Changing a minibinder against a Chryseolinea DUF4468 protein

The target was a DUF4468 domain-containing protein from Chryseolinea.

Target sequence: MKKFLLLFILPVFSNCLAQKNQMAHVHVDSLITAIDRDHSLKNLAIDVLGMTTEGSAFVGYYDKSKNIRKLVVRHFGEMGNTATTYYICENQLIFQKRTTNNYDKPFYMKGYSVKSDSVSVNCLSKNSDCDQSSFTRDLSVFRKEFEKRITH

Starting minibinder sequence: VSELSEEEKEVYKLLEKLEKEKGGKLTENDVQAFIVDMPGVDKSQAKFFKFAFKKFIAEKKKEQ

Backbone model:
Amino acid sequence: MKKFLLLFILPVFSNCLAQKNQMAHVHVDSLITAIDRDHSLKNLAIDVLGMTTEGSAFVGYYDKSKNIRKLVVRHFGEMGNTATTYYICENQLIFQKRTTNNYDKPFYMKGYSVKSDSVSVNCLSKNSDCDQSSFTRDLSVFRKEFEKRITH
Amino acid sequence: VSELSEEEKEVYKLLEKLEKEKGGKLTENDVQAFIVDMPGVDKSQAKFFKFAFKKFIAEKKKEQ
């Protein structure tokens, strides 16, 4: 048995793909934390018109290899906004959090109040409710500008 | 030279805190990322924060 070889491989082999199908709940939490604590990630912010009535804001967080690790998309409306955070590993959506903020009046009126509802989904779990179509669309929109400004 | 409003003073405090946490000069991307992540931020608040940031940067240049 070659225990020393396995010990050297395990730290390198602890990437997203190697741990995908084991203890998916615990594994995803570790990946999210690692992404959120990685202060070496750079960011790109863009504003997008035409997707919603009041516009949309995108922020992508990317590593030195230009892999997008996190994408935050906020869509603005008159009576609320939605914020969706996509956590990404090797181009795969691993976790999604969506917060819906509803106003009791239009945002431009005095004294409106906000009610928020958040839904988080582990995208690696079996039968996940992850919104893959929205992820694909949002990532495509962001990647167009990202390639233009960052990757050439 | 005009004085800062109370709202502008609060934004300046947040921007100084963000610079300290980054350990360096804020970029426009950094400020926009902060705005996008703000809980419950609406369109008017986002616009105001962006304008306050531009004023903050302009005043930092004058202090040089």
């Amino acid at each position: 048995m070659k225990k020393f070889l396995l010990l050297f491989i395990l730290p390198v082999f602890s990437n997203c793909l190697a741990q995908k199908n084991q203890m998916a709940h615990v594994h995803v939490d570790s990946l999210i934390t690692a992404i959120d604590r990685d202060h070496s990630l750079k960011n790109l912010a863009i504003d997008v018109l035409g997707m919603t009535t009041e516009g949309s804001a995108f922020v992508g967080y990317y590593d030195k290899s230009k892999n997008i690790r996190k994408l935050v998309v906020r869509h603005f409306g008159e009576m609320g906004n939605t914020a969706t955070t996509y956590y990404i590993c090797e181009n795969q959506l691993i976790f999604q959090k969506r917060t819906t903020n509803n106003y009791d009046k239009p945002f431009y009126m005095k004294g409106y109040s906000v009610k928020s509802d958040s839904v988080s989904v582990n995208c690696l779990s079996k039968n996940s409710d992850c919104d893959q179509s929205s992820f694909t669309r949002d990532l495509s929109v962001f990647r167009k500008e990202f390639e233009k400004r960052i990757t050439h | 030279v005009s004085e800062l409003s109370e709202e502008e003073k609060e934004v300046y405090k947040l921007l100084e805190k963000l610079e300290k946490e980054k350990g360096g000069k804020l970029t426009e991307n950094d400020v926009q990322a902060f705005i996008v992540d703000m809980p419950g931020v609406d369109k008017s608040q986002a616009k105001f924060f962006k304008f306050a940031f531009k004023k903050f940067i302009a005043e930092k240049k004058k202090e040089q």

Every structure and every verdict on binding here came from computation, not from experimental measurement.

Trial 1 made the binder changes G40R, in a loop, and K43G and Q45N, in helix 3. The starting design had no reliable placement on the target, so what its residues touched was unknown. The changes were predicted to diminish binding. The variant could not be placed reliably either, leaving no contacts to explain the result.

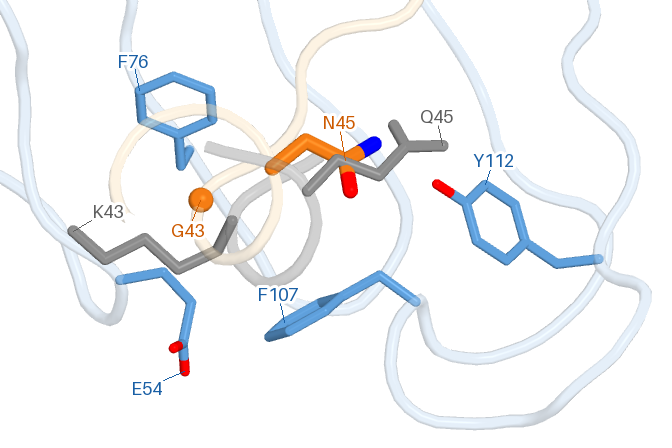
Binder changes K43G and Q45N with target E54, F76, F107 and Y112, with old side chains in gray, new ones in orange and target residues in blue. Only one of the repeated predictions is pictured each time, with dashes for its possible hydrogen bonds; the discussion ignores those that don't recur across predictions.

Trial 2 returned to the starting design with V36W, a much larger side chain in helix 2, and K50R, which kept a positive charge in helix 3. Predicted binding diminished. The binder's position stayed uncertain, and neither change could be singled out.

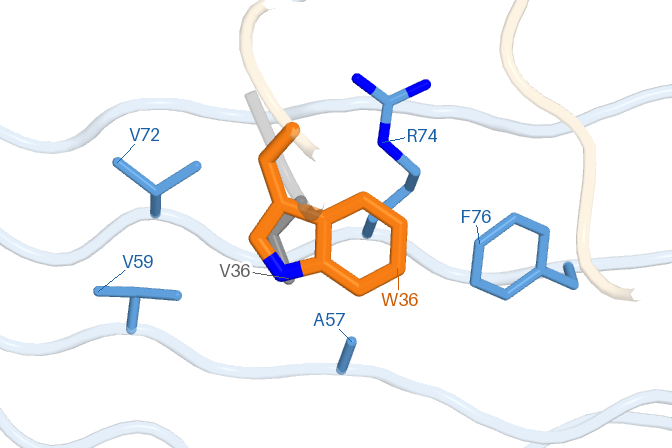
Binder change V36W with target A57, V59, V72, R74 and F76.

Trial 3 lengthened an acidic side chain in helix 2 with D30E and added another in helix 3 with S44E. This pair was predicted to diminish binding, again without a dependable model of the complex.

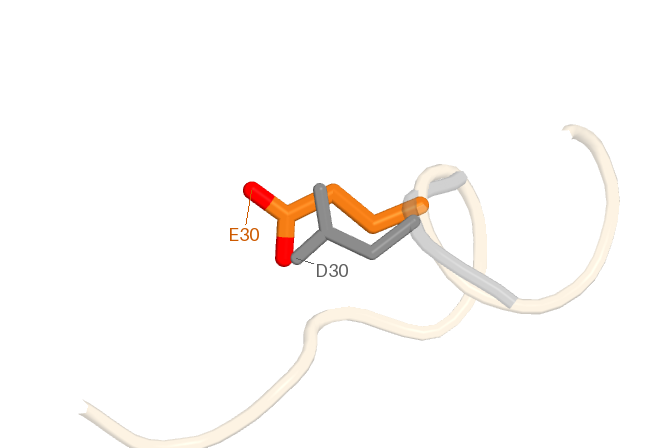
Binder change D30E, with the old binder laid onto the new pose and no target residue close enough to draw.

In trial 4, V36Q made a hydrophobic position in helix 2 polar, and Q45R added a positive charge to helix 3. The prediction was diminished binding, with no trustworthy contacts to suggest why.

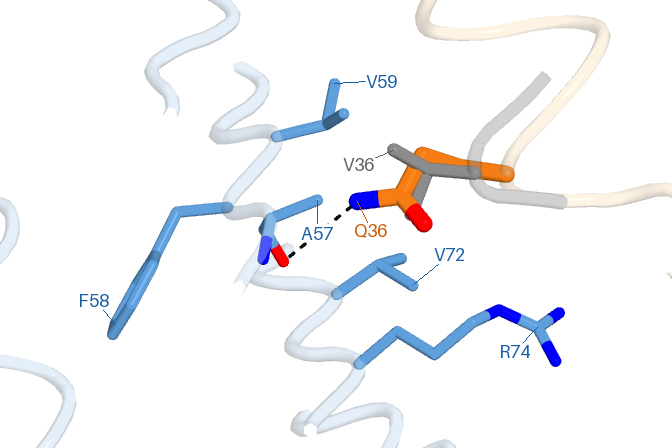
Binder change V36Q with target A57, F58, V59, V72 and R74.

Trial 5 combined A33V in helix 2 with D42S, which removed a negative charge from the following loop. Together they were predicted to diminish binding. Valine generally suits a helix less well than alanine, but with the pose unresolved, that explanation was only a guess.

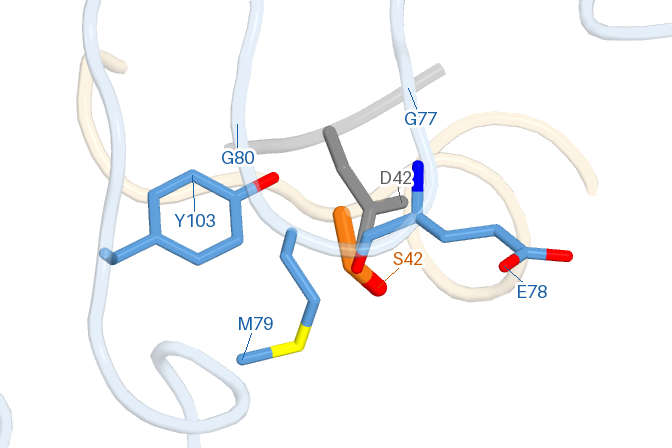
Binder change D42S with target G77, E78, M79, G80 and Y103, the old binder laid onto the new pose.

Trial 6 put an acid in helix 2 with A33E, restricted the loop backbone with V41P and reversed a loop charge with D42R. Computed binding diminished, and no clear docking arrangement emerged.

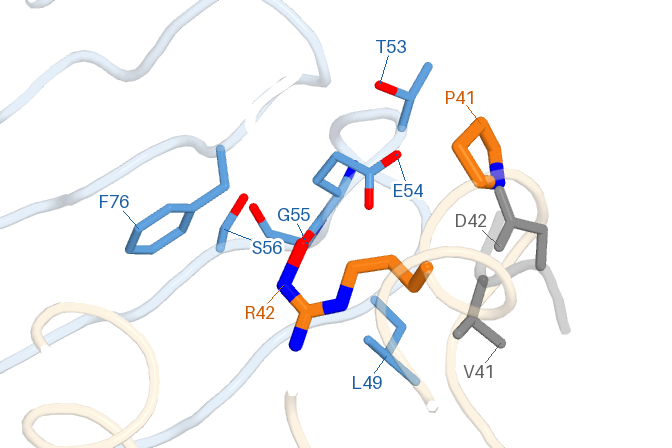
Binder changes D42R and V41P with target L49, T53, E54 and F76, the old binder laid onto the new pose.

Trial 7 altered neighbors in helix 2, shortening an amide side chain with Q32N and introducing a ring with A33H. These changes were predicted to diminish binding. Their partners on the target could not be established.

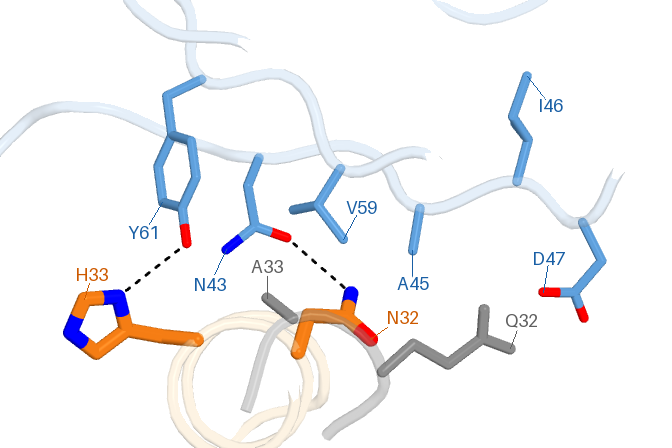
Binder changes Q32N and A33H with target N43, A45, I46, D47, V59 and Y61.

Trial 8 tried two conservative changes in helix 2, D30E and V36I, each adding one carbon. Binding was predicted to diminish, for reasons the uncertain structure could not reveal.

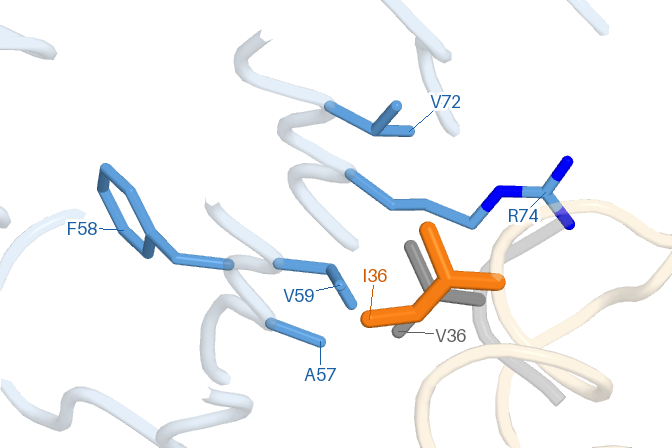
Binder change V36I with target A57, F58, V59, V72 and R74.

Trial 9 paired V36W in helix 2 with M38Q, which put a polar amide in the loop. Modelled binding diminished, and the binder still had no convincing placement.

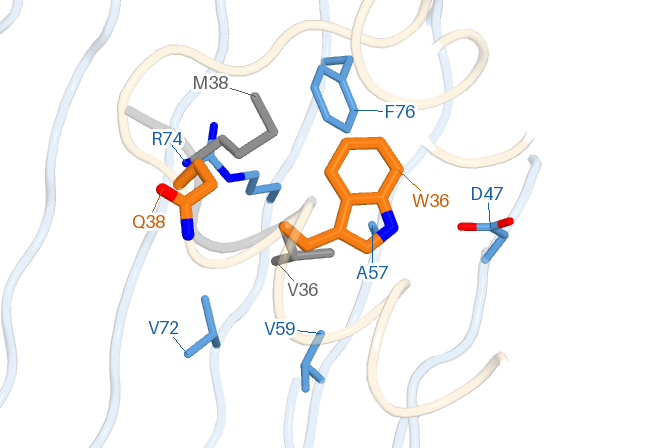
Binder changes V36W and M38Q with target D47, A57, V59, V72, R74 and F76.

Trial 10 neutralized an acid in helix 2 with D37Q and replaced an aromatic ring in helix 3 with an acid through F51E. Predicted binding was essentially unchanged. The pose remained in doubt, and the starting sequence was still the working design.

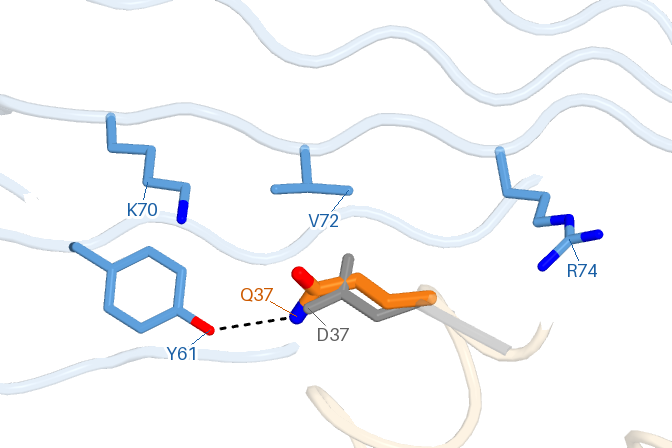
Binder change D37Q with target Y61, K70, V72 and R74.

Trial 11 lengthened that same acid with D37E and removed a small side chain from helix 3 with S44G. The pair was predicted to boost binding, and the binder now took up a credible position. Its E37 formed a hydrogen bond to target Y61 and lay against target V72, while its G44 only grazed target F107. The extra reach of glutamate may have brought the carboxylate to the tyrosine hydroxyl, although neither change was tested alone. Both entered the working design.

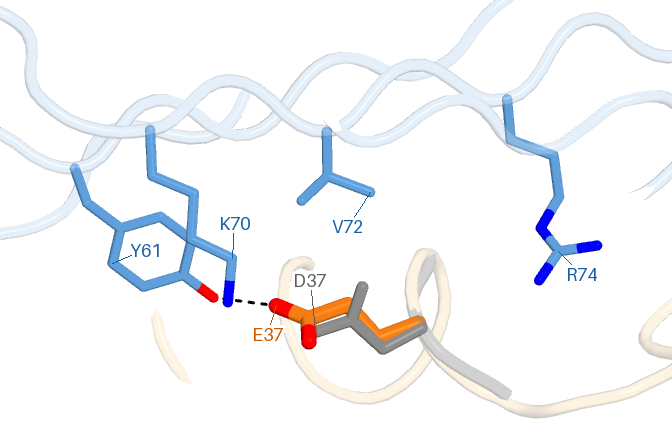
Binder change D37E with target Y61, K70, V72 and R74.

Trial 12 made E28Y and Q32L in helix 2. Binder E28 had no lasting contact with the target, and binder Q32 rested against target A45. The result was a large predicted boost in binding. The new Y28 formed a hydrogen bond to target D47, and L32 lay along target strand residues A45, I46 and D47. Nearby, binder N29 took over from binder D30 in hydrogen bonding to target N43 and also met target A45, while binder E37 lost contact with target V72.

Leucine probably covered the strand better than polar glutamine had, and tyrosine offered the target's aspartate a hydrogen-bond donor in place of a like charge. The two contributions could not be separated, and both changes were carried forward.

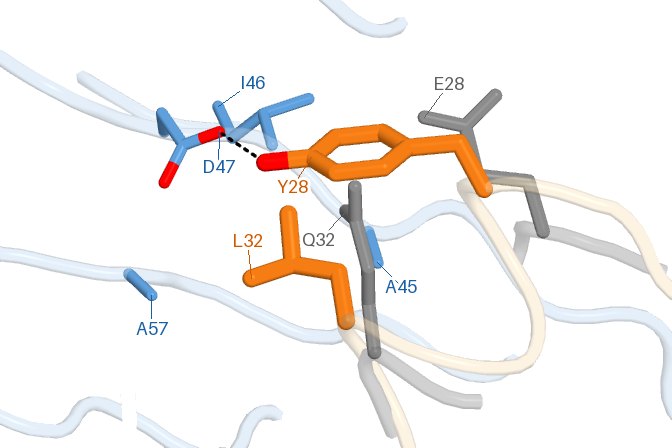
Binder changes Q32L and E28Y with target A45, I46, D47 and A57.

Trial 13 combined V36I in helix 2 with F51A in helix 3. Binder V36 sat against target A57, V59 and V72, with a backbone hydrogen bond to target R74, whereas binder F51 had no consistent target partner. The changes were predicted to diminish binding sharply. I36 kept the valine's contacts and added target F58, and A51 stayed out of contact. Binder N29 also gained a hydrogen bond to the backbone of target N43, and binder E37 regained target V72. These gains did not explain the outcome, a reminder that more contacts need not mean a better fit. The variant was dropped.

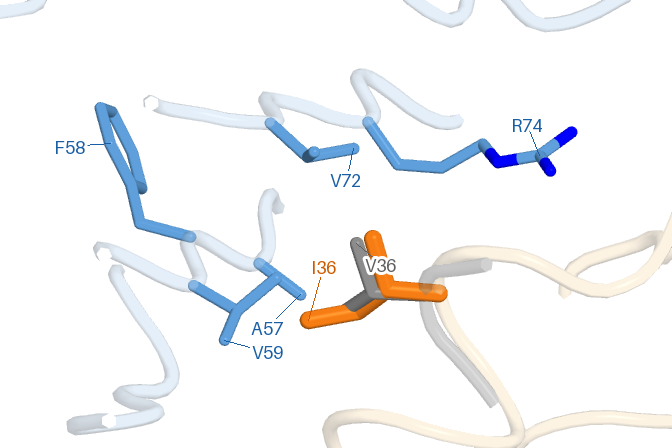
Binder change V36I with target A57, F58, V59, V72 and R74.

Trial 14 introduced L32W in helix 2, with M38R and P39L in the loop. Binder L32 had covered target A45, I46 and D47, the backbone of binder M38 had hydrogen bonded to target R74, and binder P39 had just brushed that arginine. Predicted binding diminished greatly, and the binder lost its defined placement. Tryptophan may have been too bulky for the strand, the new arginine may have repelled target R74, or losing proline may have loosened the loop. None of the changes was kept.

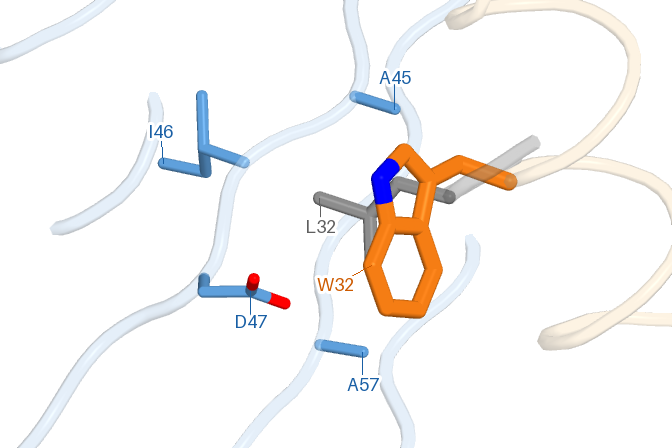
Binder change L32W with target A45, I46, D47 and A57.

Trial 15 made E3D, in a loop near the binder's N terminus, and K50A, in helix 3. E3 had no persistent target contact, while K50 formed a salt bridge with target D47. The pair was predicted to diminish binding severely. Neither new residue engaged the target, and binder V41 no longer leaned on target R74. Loss of the salt bridge was the likeliest cause, though an effect of E3D could not be excluded. The working design stayed as it was.

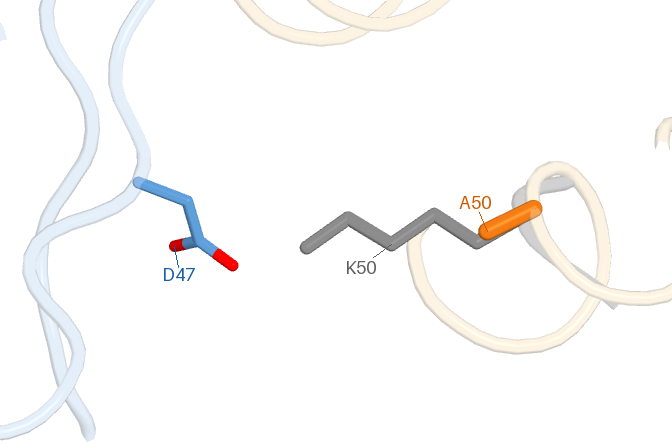
Binder change K50A with target D47.

Trial 16 changed consecutive residues where helix 2 met the loop: V36H, E37L and M38E. Binder V36 had touched target A57, V59 and V72, binder E37 had hydrogen bonded to target Y61, and the backbones of binder V36 and M38 had bonded to target R74. Binding was predicted to diminish steeply, and the variant, which could not be positioned reliably, was discarded. Histidine plausibly fitted poorly on the small hydrophobic patch, and a leucine side chain could not have kept the bond to tyrosine, but no single cause was isolated.

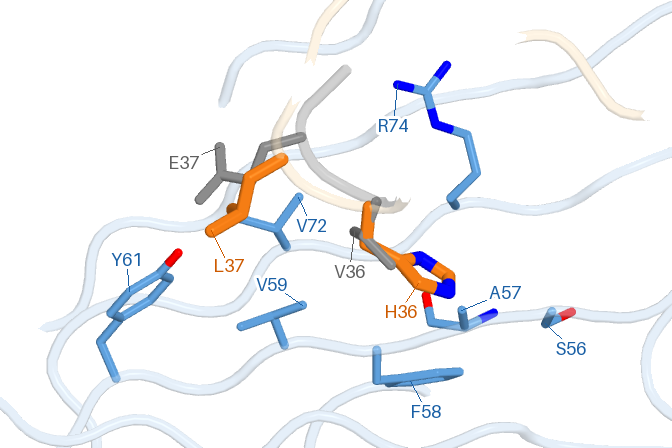
Binder changes V36H and E37L with target A57, V59, Y61, V72 and R74, the variant laid onto the earlier design's pose.

Trial 17 made K47Q, F49M and F51A in binder helix 3, removing a charge and two aromatic rings that had no stable contact with the target. The set was predicted to boost binding and joined the working design. The new residues made no stable target contacts either, so any effect was presumably indirect. Because F51A was tolerated here, V36I became the stronger suspect in trial 13, although the accompanying changes left that unproven.

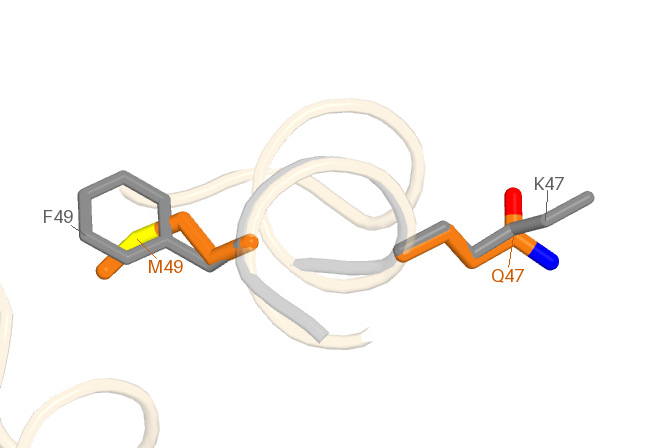
Binder changes K47Q and F49M, with no target residue close enough to draw.

The design from trial 17 was the best overall. It carried E28Y, Q32L, D37E, S44G, K47Q, F49M and F51A, which together were predicted to boost binding greatly over the start and gave a confidently modelled interface.

Final sequence: VSELSEEEKEVYKLLEKLEKEKGGKLTYNDVLAFIVEMPGVDKGQAQFMKAAFKKFIAEKKKEQ

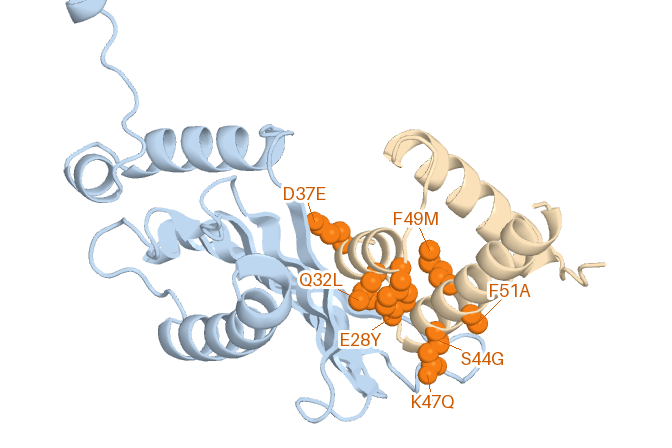
The whole final complex, with the target in pale blue, the binder in pale orange and side chains that differ from the start as orange spheres.

Against this target, the predictions favored a binder whose helix 2 laid modestly sized hydrophobic side chains across the target's strands: L32 on target A45, I46 and D47, A33 on target V59, and V36 on target A57, V59 and V72. Hydrogen-bonding side chains flanked them, with binder Y28 reaching target D47, binder N29 reaching target N43 and the backbone of target A45, and binder E37 reaching target Y61. From helix 3, binder K50 supplied a positive partner for target D47.

The loop and the start of helix 3 completed the modelled interface. The backbone of binder M38 bonded to target R74, and binder V41 nestled against target R74 and F76, with a backbone bond to target N81. Binder D42 met target Y103 and F107 and hydrogen bonded to target Y112. Binder K43 lay along target E54, F76 and F107, and the small binder A46 touched target F76.

Since every trial combined changes, the cautions applied to combinations. The predictions disfavored those that put a larger or polar residue at binder position 36, tryptophan at 32 or leucine at 37, as well as those that replaced A33, K50 or loop residues 38 to 42. They favored keeping a compact hydrophobic center, hydrogen bonds at its edges, the original loop and a lysine within reach of target D47.